The binder covers a patch of a putative enzyme from Bacteroidota, possibly a single domain of the protein. The patch extends from the target's N-terminal helix, across loops rich in aromatic residues, to a cluster of histidines flanked by acidic side chains.

Target sequence: MNIDQLKYPIGQFNCPEIITDDILSTWISEIQHFPEQIVAVTDGLSKEELHWKYRPYGWNIKQVVHHCADSHSNALIRFKLALTENNPTIKPYAEDVWAELSDGTDDDISYSLLILKGLHHKWHLLMVNMDEKDWEKTYFHPESNKSFTLKSVAGLYAWHCNHHLAHIKQALLHKNNF

Starting design, a 74-residue minibinder: MVERIMALPRSEQFLVLIAIADRLIAENPDSPDAKEVRRLLRSEPDASDDSLPWSDPRRARYDARMRRFLERVL

Co-folded model of the target and the binder:
């Protein structure tokens, strides 16, 4: 068992040193289309299938879906903070603890899918109206002790969309074997 | 033994924790130690939306938690 491949089926995010307009356009498009992609991979799944895990002792499919809604809600807020303040400190959150809350373990994923549809529309509208100066704005992540440009953050979340899509597909491929 | 495990690569530490979890769950799935090892395995960074390596403080907190657990069960 290659546990690193199970954890990171598309590898970790490596931000390119130079983010070209073509690279950024690709990332914006990946974020824009994520809601329809996550709907496509989860459509028609039974309650049993939603409990399948993507790795040993990892999250099940429903938790991945709910996590994407939580994570990308935070991401939209962080974008807006960076656009309206000077390098604001964002608040980290405990993803693993949130995934165990009652809304993170809900067998009905439709409401998190609805959240993703709405928030990704708003997120895309922000991104397509940002100029070069906007993309260079930053936020400070106190857990990383580091500031991140919104340009690099777009890359991170384009990867995050694909990362968790790959987790869902992996859980389906391996069925109830984790 | 604990120091040897703490010196392993993350992936090998993870496999050690899986082996411990399987044993503890087979003995008593509701024990505090079975619950703790599940929490350690669930808290790995592949679930994080940051995807970047944990910050030094977050990594240190996780490592301290794992060390305390291993000292208790080994």
């Amino acid at each position: 068992m290659n546990i690193d491949q199970l954890k990171y089926p598309i590898g970790q995010f490596n931000c390119p040193e130079i983010i070209t307009d073509d690279i950024l356009s690709t990332w914006i498009s990946e974020i824009q289309h994520f809601p329809e992609q996550i709907v496509a991979v989860t459509d028609g799944l039974s309650k049993e299938e939603l409990h399948w895990k993507y790795r040993p002792y990892g999250w099940n499919i429903k938790q991945v879906v709910h996590h994407c809604a939580d994570s990308h809600s935070n991401a939209l807020i962080r974008f807006k903070l960076a656009l309206t303040e000077n390098n604001p400190t964002i608040k980290p959150y405990a993803e693993d603890v949130w995934a165990e809350l009652s809304d993170g373990t809900d067998d009905d994923i439709s409401y998190s899918l609805l959240i993703l549809k709405g928030l990704h529309h708003k997120w895309h509208l922000l991104m397509v109206n940002m100029d070069e100066k906007d993309w260079e704005k930053t936020y400070f992540h106190p857990e990383s002790n580091k500031s991140f440009t919104l340009k690099s953050v777009a890359g991170l979340y384009a990867w995050h969309c694909n990362h968790h899509l790959a987790h869902i597909k992996q859980a389906l491929l391996h069925k109830n074997n984790f | 033994m604990v120091e040897r495990i703490m010196a392993l690569p993350r992936s090998e530490q993870f496999l050690v924790l899986i082996a411990i979890a399987d044993r503890l769950i087979a003995e008593n799935p509701d024990s505090p130690d079975a619950k703790e090892v599940r929490r350690l395995l669930r808290s790995e960074p592949d679930a994080s939306d940051d995807s970047l390596p944990w910050s030094d403080p977050r990594r240190a907190r996780y490592d301290a938690r794992m060390r305390r657990f291993l000292e208790r069960v080994l």

All structures and binding outcomes here are computed predictions, and none is an experimental measurement. Mutations are always in the binder, and each mutant is built from and compared with the baseline, the best design so far.

## Mutant 1

The pair p.Ala21Arg and p.Asp46Thr is strongly disfavored by the calculation. In the baseline, helical Ala21 rests against target Tyr57, while loop residue Asp46 forms a salt bridge with target Arg55 and hydrogen-bonds to target Tyr54. The mutant cannot be placed reliably. Crowding by arginine and loss of the carboxylate are both plausible causes.

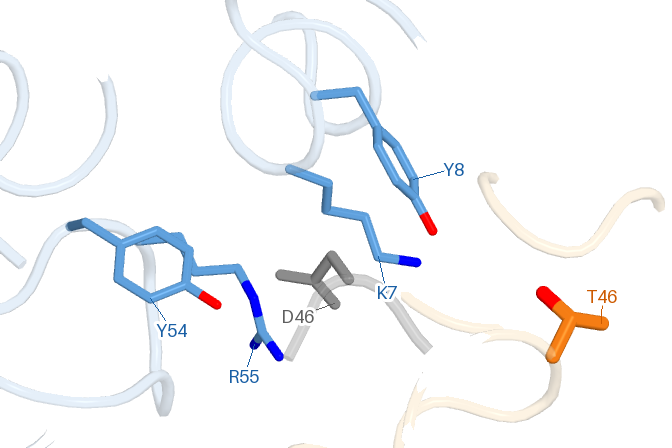
The p.Asp46Thr mutation, overlaid on the baseline pose near target Lys7, Tyr54 and Arg55, with the old side chain gray, the new one orange and target residues blue. Only one of the repeated predictions is pictured each time, with dashes for its possible hydrogen bonds; some don't hold up in repeat predictions, and the text doesn't count them.

## Mutant 2

With p.Phe14Leu and p.Asp22Tyr, both in helix 2, the design underperforms in silico. Phe14 spans target Ile3 and Lys7, whereas leucine reaches only Lys7. Tyr22 leans on target Tyr57 but gives up the hydrogen bond that aspartate makes there. Either loss could account for the decline.

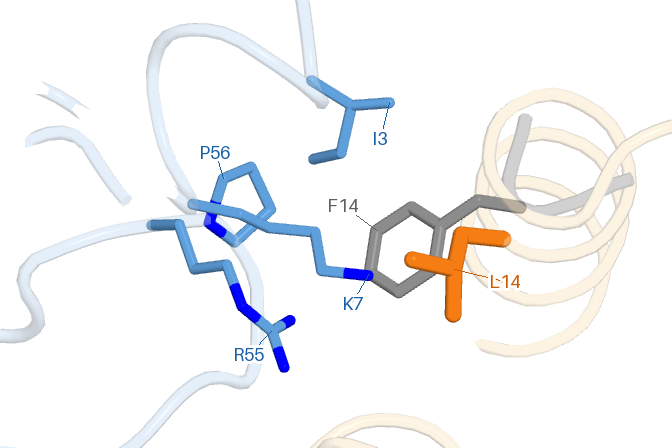
The p.Phe14Leu mutation beside target Ile3 and Lys7.

## Mutant 3

For p.Phe14Trp with p.Leu52Thr, the predicted effect is negative. Tryptophan keeps target Lys7 but exchanges Ile3 for Arg55. In the binder's loop, Leu52 lies against target Phe148, while the smaller, more polar threonine finds no lasting partner. Reduced hydrophobic contact at both sites is a possible explanation.

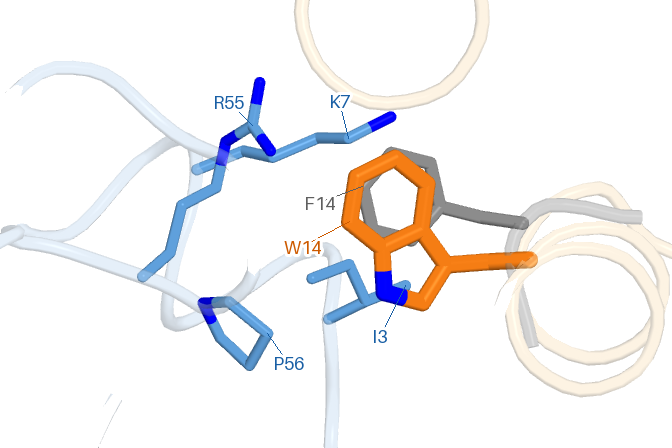
The p.Phe14Trp mutation among target Ile3, Lys7 and Arg55.

## Mutant 4

Combining p.Glu44Trp and p.Arg58Trp is expected to reduce affinity sharply. Loop residue Glu44 pairs with target Lys7, and Arg58 in helix 4 just reaches target Glu95 and Glu143. With tryptophans, the model settles on no trustworthy arrangement. Large neutral rings probably suit these charged surroundings poorly.

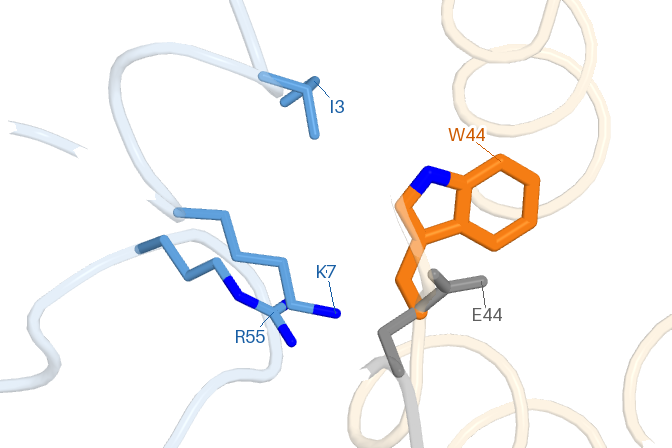
The p.Glu44Trp mutation near target Ile3, Lys7 and Arg55.

## Mutant 5

A design carrying p.Ile25Val and p.Asp49Gly outperforms the baseline in silico. Valine, in helix 2, loosens the contact with target Tyr57. Glycine gives up aspartate's hydrogen bonds to target Ser71, Tyr93 and Tyr157, but also removes a negative charge beside target Glu95. Meanwhile, the backbone of binder Ala47 gains a hydrogen bond to target His164.

Relief of repulsion and crowding may let the loop settle, outweighing the lost bonds. Both mutations enter the baseline.

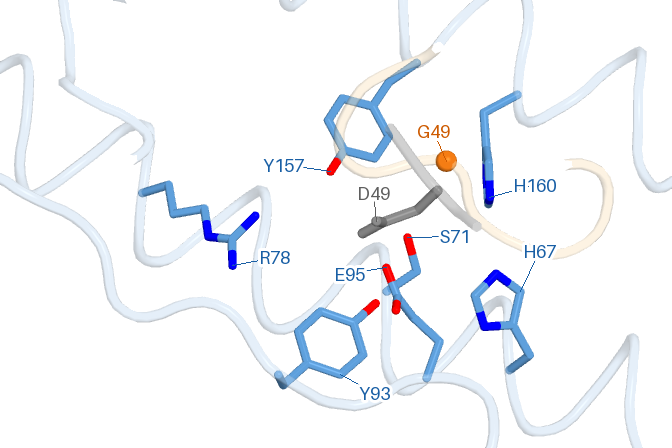
The p.Asp49Gly mutation among target Ser71, Tyr93, Glu95 and Tyr157.

## Mutant 6

The loop mutations p.Ala47Asn and p.Ser48Gly are favored by the calculation. Asn47 preserves alanine's contact with target Trp59 and its backbone hydrogen bonds to target His67 and His164. Gly48 trades serine's bond to target Glu95 for backbone bonds to target His67 and His160. Binder Asp50 also gains hydrogen bonds to target Tyr93 and Glu95.

Lacking a side chain, glycine probably lets the main chain approach the histidines more closely. Both mutations are carried forward.

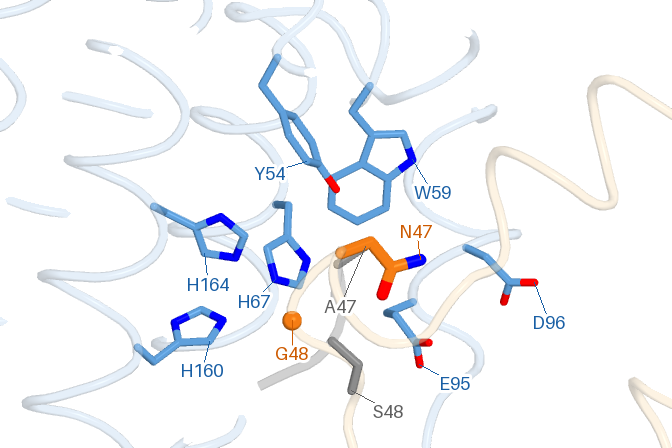
The p.Ala47Asn and p.Ser48Gly mutations near target Trp59, His67, His160 and His164.

## Mutant 7

Together, p.Leu41Glu and p.Ser43Asn have a large negative predicted effect. Leu41 in helix 3 normally sits against target Tyr57, and Ser43 in the loop hydrogen-bonds to target Asp96. No dependable complex emerges for the mutant. Placing a charge against the aromatic ring could be costly, as could lengthening the side chain beside Asp96.

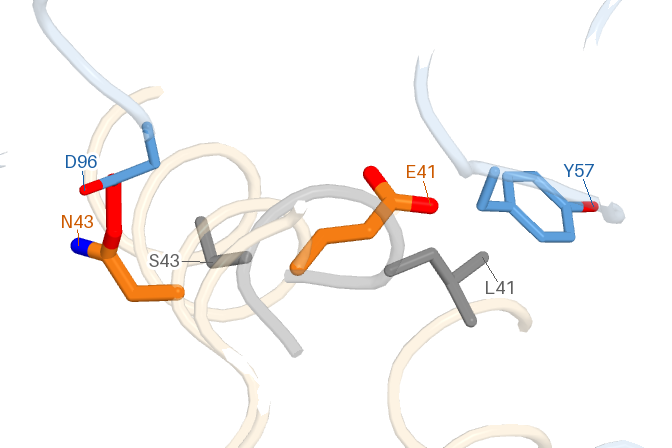
The p.Leu41Glu and p.Ser43Asn mutations beside target Tyr57 and Asp96.

## Mutant 8

With p.Phe14Glu and p.Ile18Phe, helix 2 yields a design that underperforms badly in silico. Glu14 replaces the ring's contacts with target Ile3 and Arg55 by a salt bridge to target Lys7, and comes close to negatively charged target Asp4. Phe18 keeps isoleucine's partners, target Pro56 and Tyr57, and adds Ile3. Repulsion or an awkward fit may outweigh these additions.

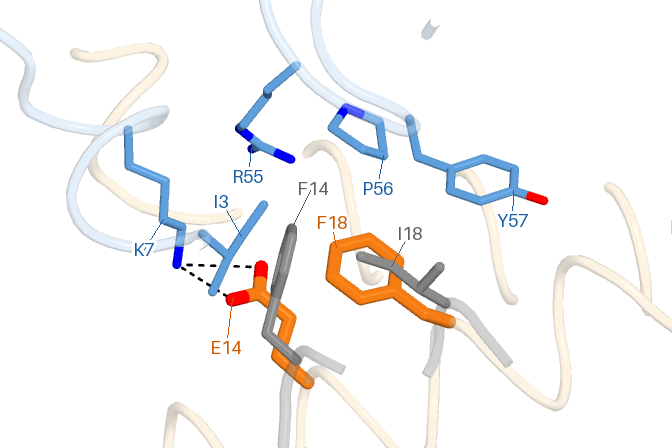
The p.Ile18Phe and p.Phe14Glu mutations near target Ile3, Lys7, Pro56 and Tyr57.

## Mutant 9

The calculation strongly disfavors p.Gly49Arg with p.Asp50Gln. Arg49 finds no stable partner, although glycine lies near target Glu95. Gln50 loses aspartate's salt bridge to target Arg78 and its hydrogen bonds to target Tyr93, Glu95 and His141, and the binder shifts. Added bulk and the missing negative charge may together unseat the loop.

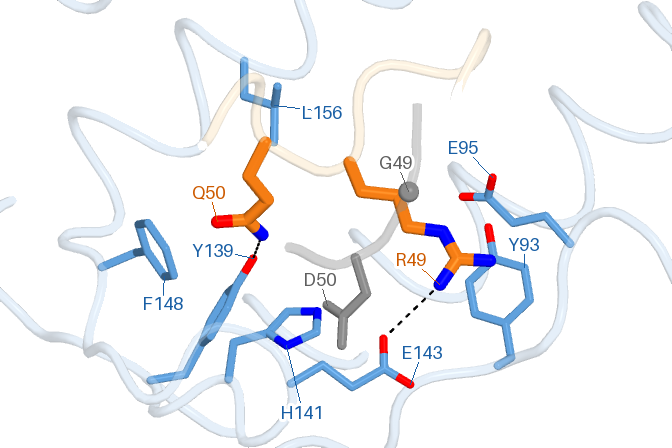
The p.Asp50Gln and p.Gly49Arg mutations near target Tyr93, Glu95 and His141, with the old binder overlaid on the new pose.

## Mutant 10

Introducing p.Glu44Ser and p.Ser51Leu into the loop is expected to enhance affinity. Ser44 holds target Lys7 through a hydrogen bond in place of a salt bridge. Where Ser51 only grazes the surface, leucine nestles against target His141, Glu143, Ser144 and Phe148. Binder Asn47 also gains a hydrogen bond to target Tyr54.

Filling a partly aromatic site with a hydrophobic side chain is a plausible source of the gain, though neither mutation is tested alone. Both join the baseline.

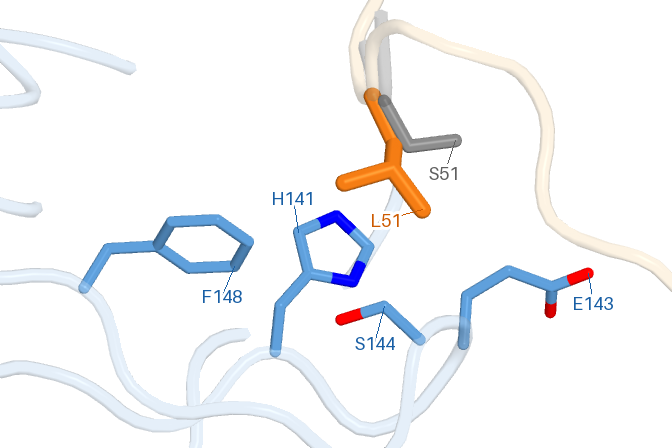
The p.Ser51Leu mutation against target His141, Glu143, Ser144 and Phe148.

## Mutant 11

For p.Ser11Ile with p.Asn47Met, the predicted effect is strongly negative. Ile11 in helix 2 makes firmer contact with target Asp4 than serine does. Met47, however, leaves asparagine's site at target Tyr54, Trp59, His67 and His164 for target Lys7 and Arg55. The whole binder moves, suggesting that methionine is too long for the original site.

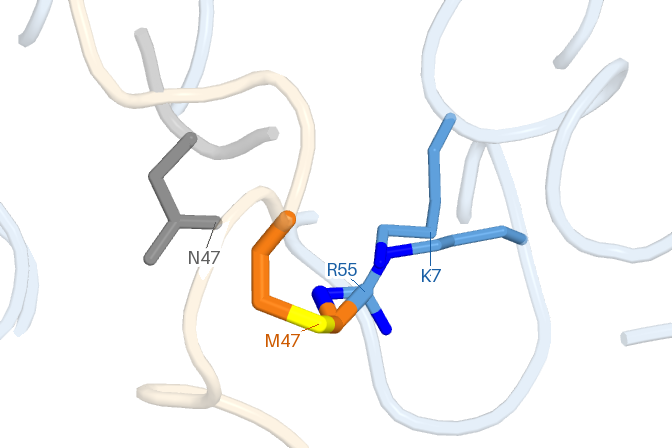
The p.Asn47Met mutation near target Lys7 and Arg55, with the old binder overlaid on the new pose.

## Mutant 12

The combination of p.Gly49Lys and p.Pro57Tyr falls far short of the baseline in silico. Unlike glycine, Lys49 presses against target Glu95 and hydrogen-bonds to the backbone of target Tyr93, but binder Gly48 loses its bonds to target His67 and His160. Lysine may therefore displace the loop. Binder position 57 has no persistent target contact either way, though replacing proline could alter helix 4.

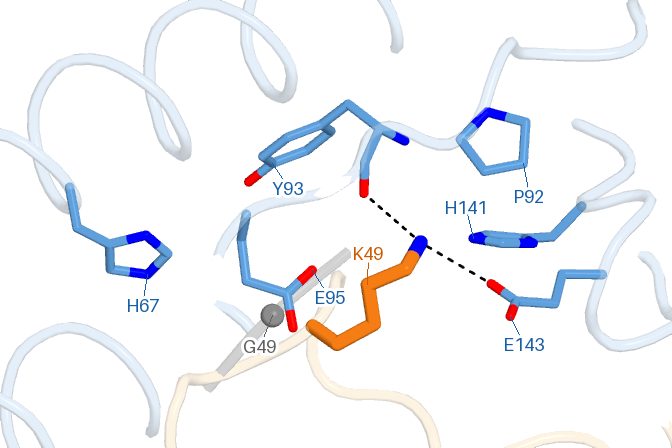
The p.Gly49Lys mutation near target His67, Tyr93 and Glu95.

## Mutant 13

A large reduction in affinity is expected from p.Asn47Tyr with p.Asp50Ile. The model cannot position this mutant with confidence. Tyrosine puts a large ring where asparagine fits beside target Tyr54 and Trp59, and isoleucine cannot reproduce aspartate's side-chain bonds to target Arg78 and His141. Either mismatch might be enough.

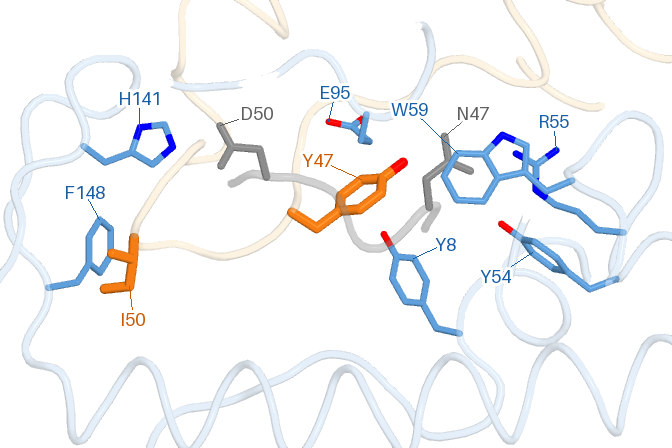
The p.Asn47Tyr and p.Asp50Ile mutations, overlaid on the baseline pose near target Tyr54, Trp59 and His141.

## Mutant 14

Pairing p.Ser11Arg with p.Gly48Ala is heavily disfavored by the calculation. Arg11 gains a salt bridge to target Asp4, which serine only brushes. Ala48 loses glycine's backbone bonds to target His67 and His160, and binder Asn47 lets go of target His164. Even a methyl group appears to hold the loop away from the histidines.

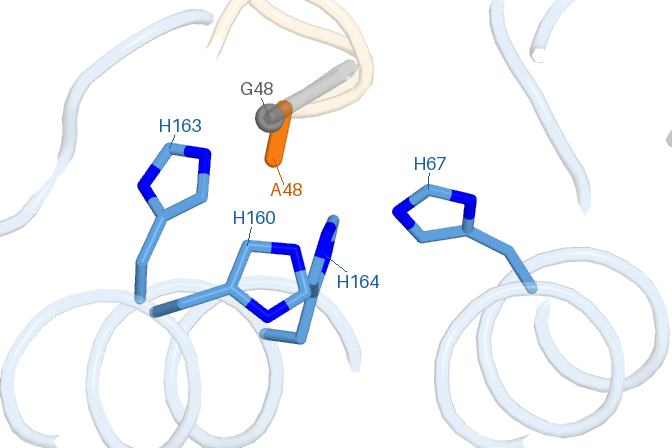
The p.Gly48Ala mutation among target His67, His160, His163 and His164.

## Mutant 15

With p.Asn47Asp and p.Gly48Ser, the design underperforms by a wide margin in silico. Asp47 retains target Tyr54 and Trp59 and adds a salt bridge to target Arg55, while Ser48 hydrogen-bonds to target Glu95. Yet both positions lose their backbone bonds to the target histidines, which seem more valuable than the new side-chain interactions.

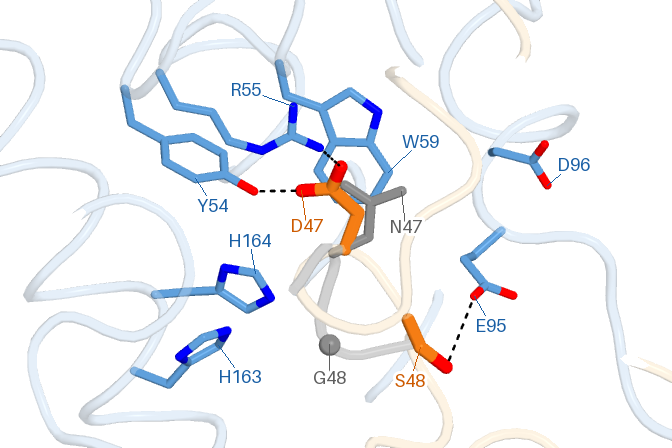
The p.Asn47Asp and p.Gly48Ser mutations near target Tyr54, Arg55, Glu95 and His164.

## Mutant 16

The mutations p.Arg42Ala and p.Gly48Ser are expected to reduce affinity substantially. Alanine removes a salt bridge from helix 3 to target Glu100. Ser48 again lacks glycine's backbone bonds, and binder Asp50 loses contact with target Pro92. The recurring loop disruption points toward position 48, although Ala42 may contribute.

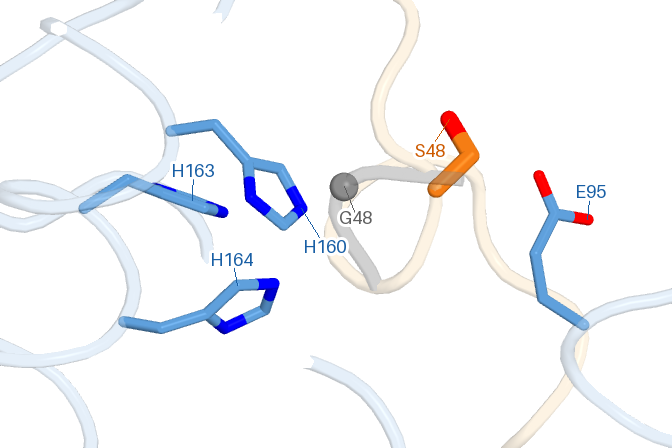
The p.Gly48Ser mutation near target Glu95, His160 and His164.

## Mutant 17

For p.Leu15Met with p.Arg42Tyr, the predicted effect is essentially neutral. Met15 in helix 2 touches target Ile3 as leucine does. Tyr42 gives up the salt bridge to target Glu100 but hydrogen-bonds to target Trp59, Gln63 and the Asp96 backbone, while binder Arg39 takes over the pairing with Glu100. These exchanges apparently balance, and the baseline stays unchanged.

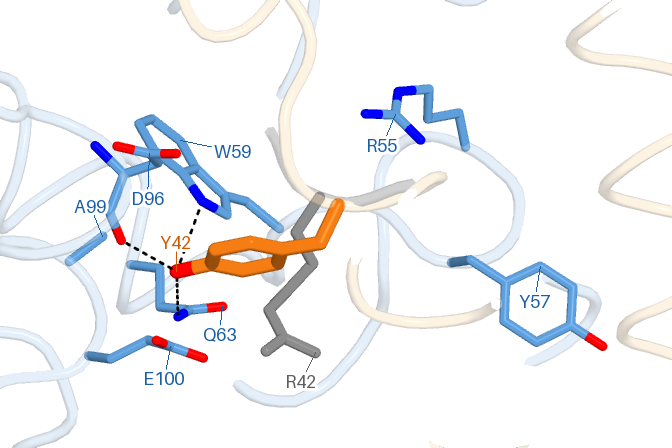
The p.Arg42Tyr mutation among target Trp59, Gln63, Asp96 and Glu100.

## Mutant 18

The pair p.Leu15Phe and p.Ile18Phe has a markedly negative predicted effect. Phe15 loses leucine's contact with target Ile3 and only skims target Met1. Phe18 keeps target Pro56 and Tyr57, but binder Asp22 loses its backbone bond to Tyr57. The larger rings may disturb the seating of helix 2, though these modest contact changes do not fully explain so large a drop.

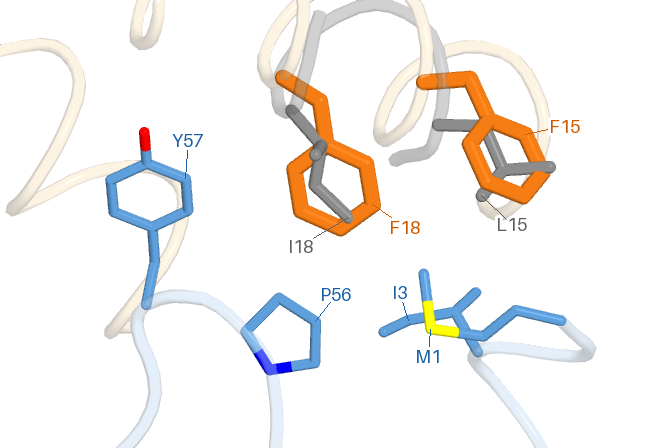
The p.Ile18Phe and p.Leu15Phe mutations near target Met1, Ile3, Pro56 and Tyr57.

## What the target asks of a binder

The best design overall is mutant 10, which carries p.Ile25Val, p.Glu44Ser, p.Ala47Asn, p.Ser48Gly, p.Asp49Gly and p.Ser51Leu. It far outperforms the starting design in silico, and its interface is predicted with confidence.

Final sequence: MVERIMALPRSEQFLVLIAIADRLVAENPDSPDAKEVRRLLRSSPDNGGDLLPWSDPRRARYDARMRRFLERVL

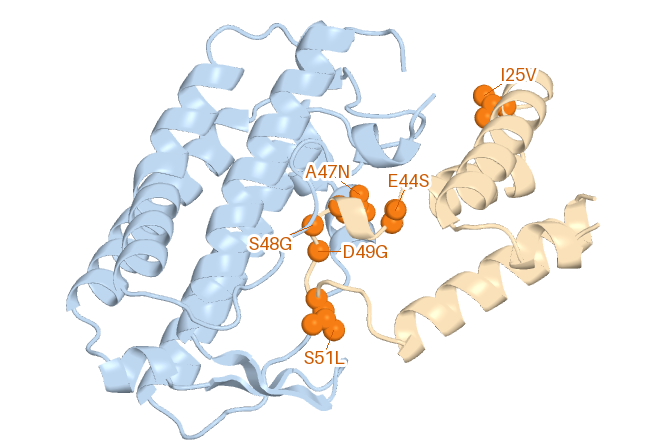
The final complex, with the target pale blue, the binder pale orange and side chains that differ from the start as orange spheres.

Because the mutations come in pairs, preferences at single positions remain inferences. The predictions favor a binder loop that lies close to the target histidines. A compact residue such as Asn47, followed by Gly48, presents backbone to target His67, His160 and His164, and Gly49 keeps bulk and negative charge away from target Glu95. On either side, Asp46 and Asp50 pair with target Arg55 and Arg78. Hydrophobic Leu51 fills the site beside target Phe148, while small, polar Ser43 and Ser44 meet target Asp96 and Lys7.

In the binder's helices, the predictions favor Phe14 and an aliphatic residue at 15 against target Ile3, with Ile18, Ala21, Asp22 and Leu41 around target Tyr57. Position 42 appears to accept arginine or tyrosine.

The calculation disfavors designs with a side chain at 48, long basic residues at 49, bulk at 47, phenylalanine at 18, charges at 14, 21 or 41, or loss of the aspartate at 46 or 50. In particular, it argues against gaining a salt bridge at the expense of the loop's backbone hydrogen bonds.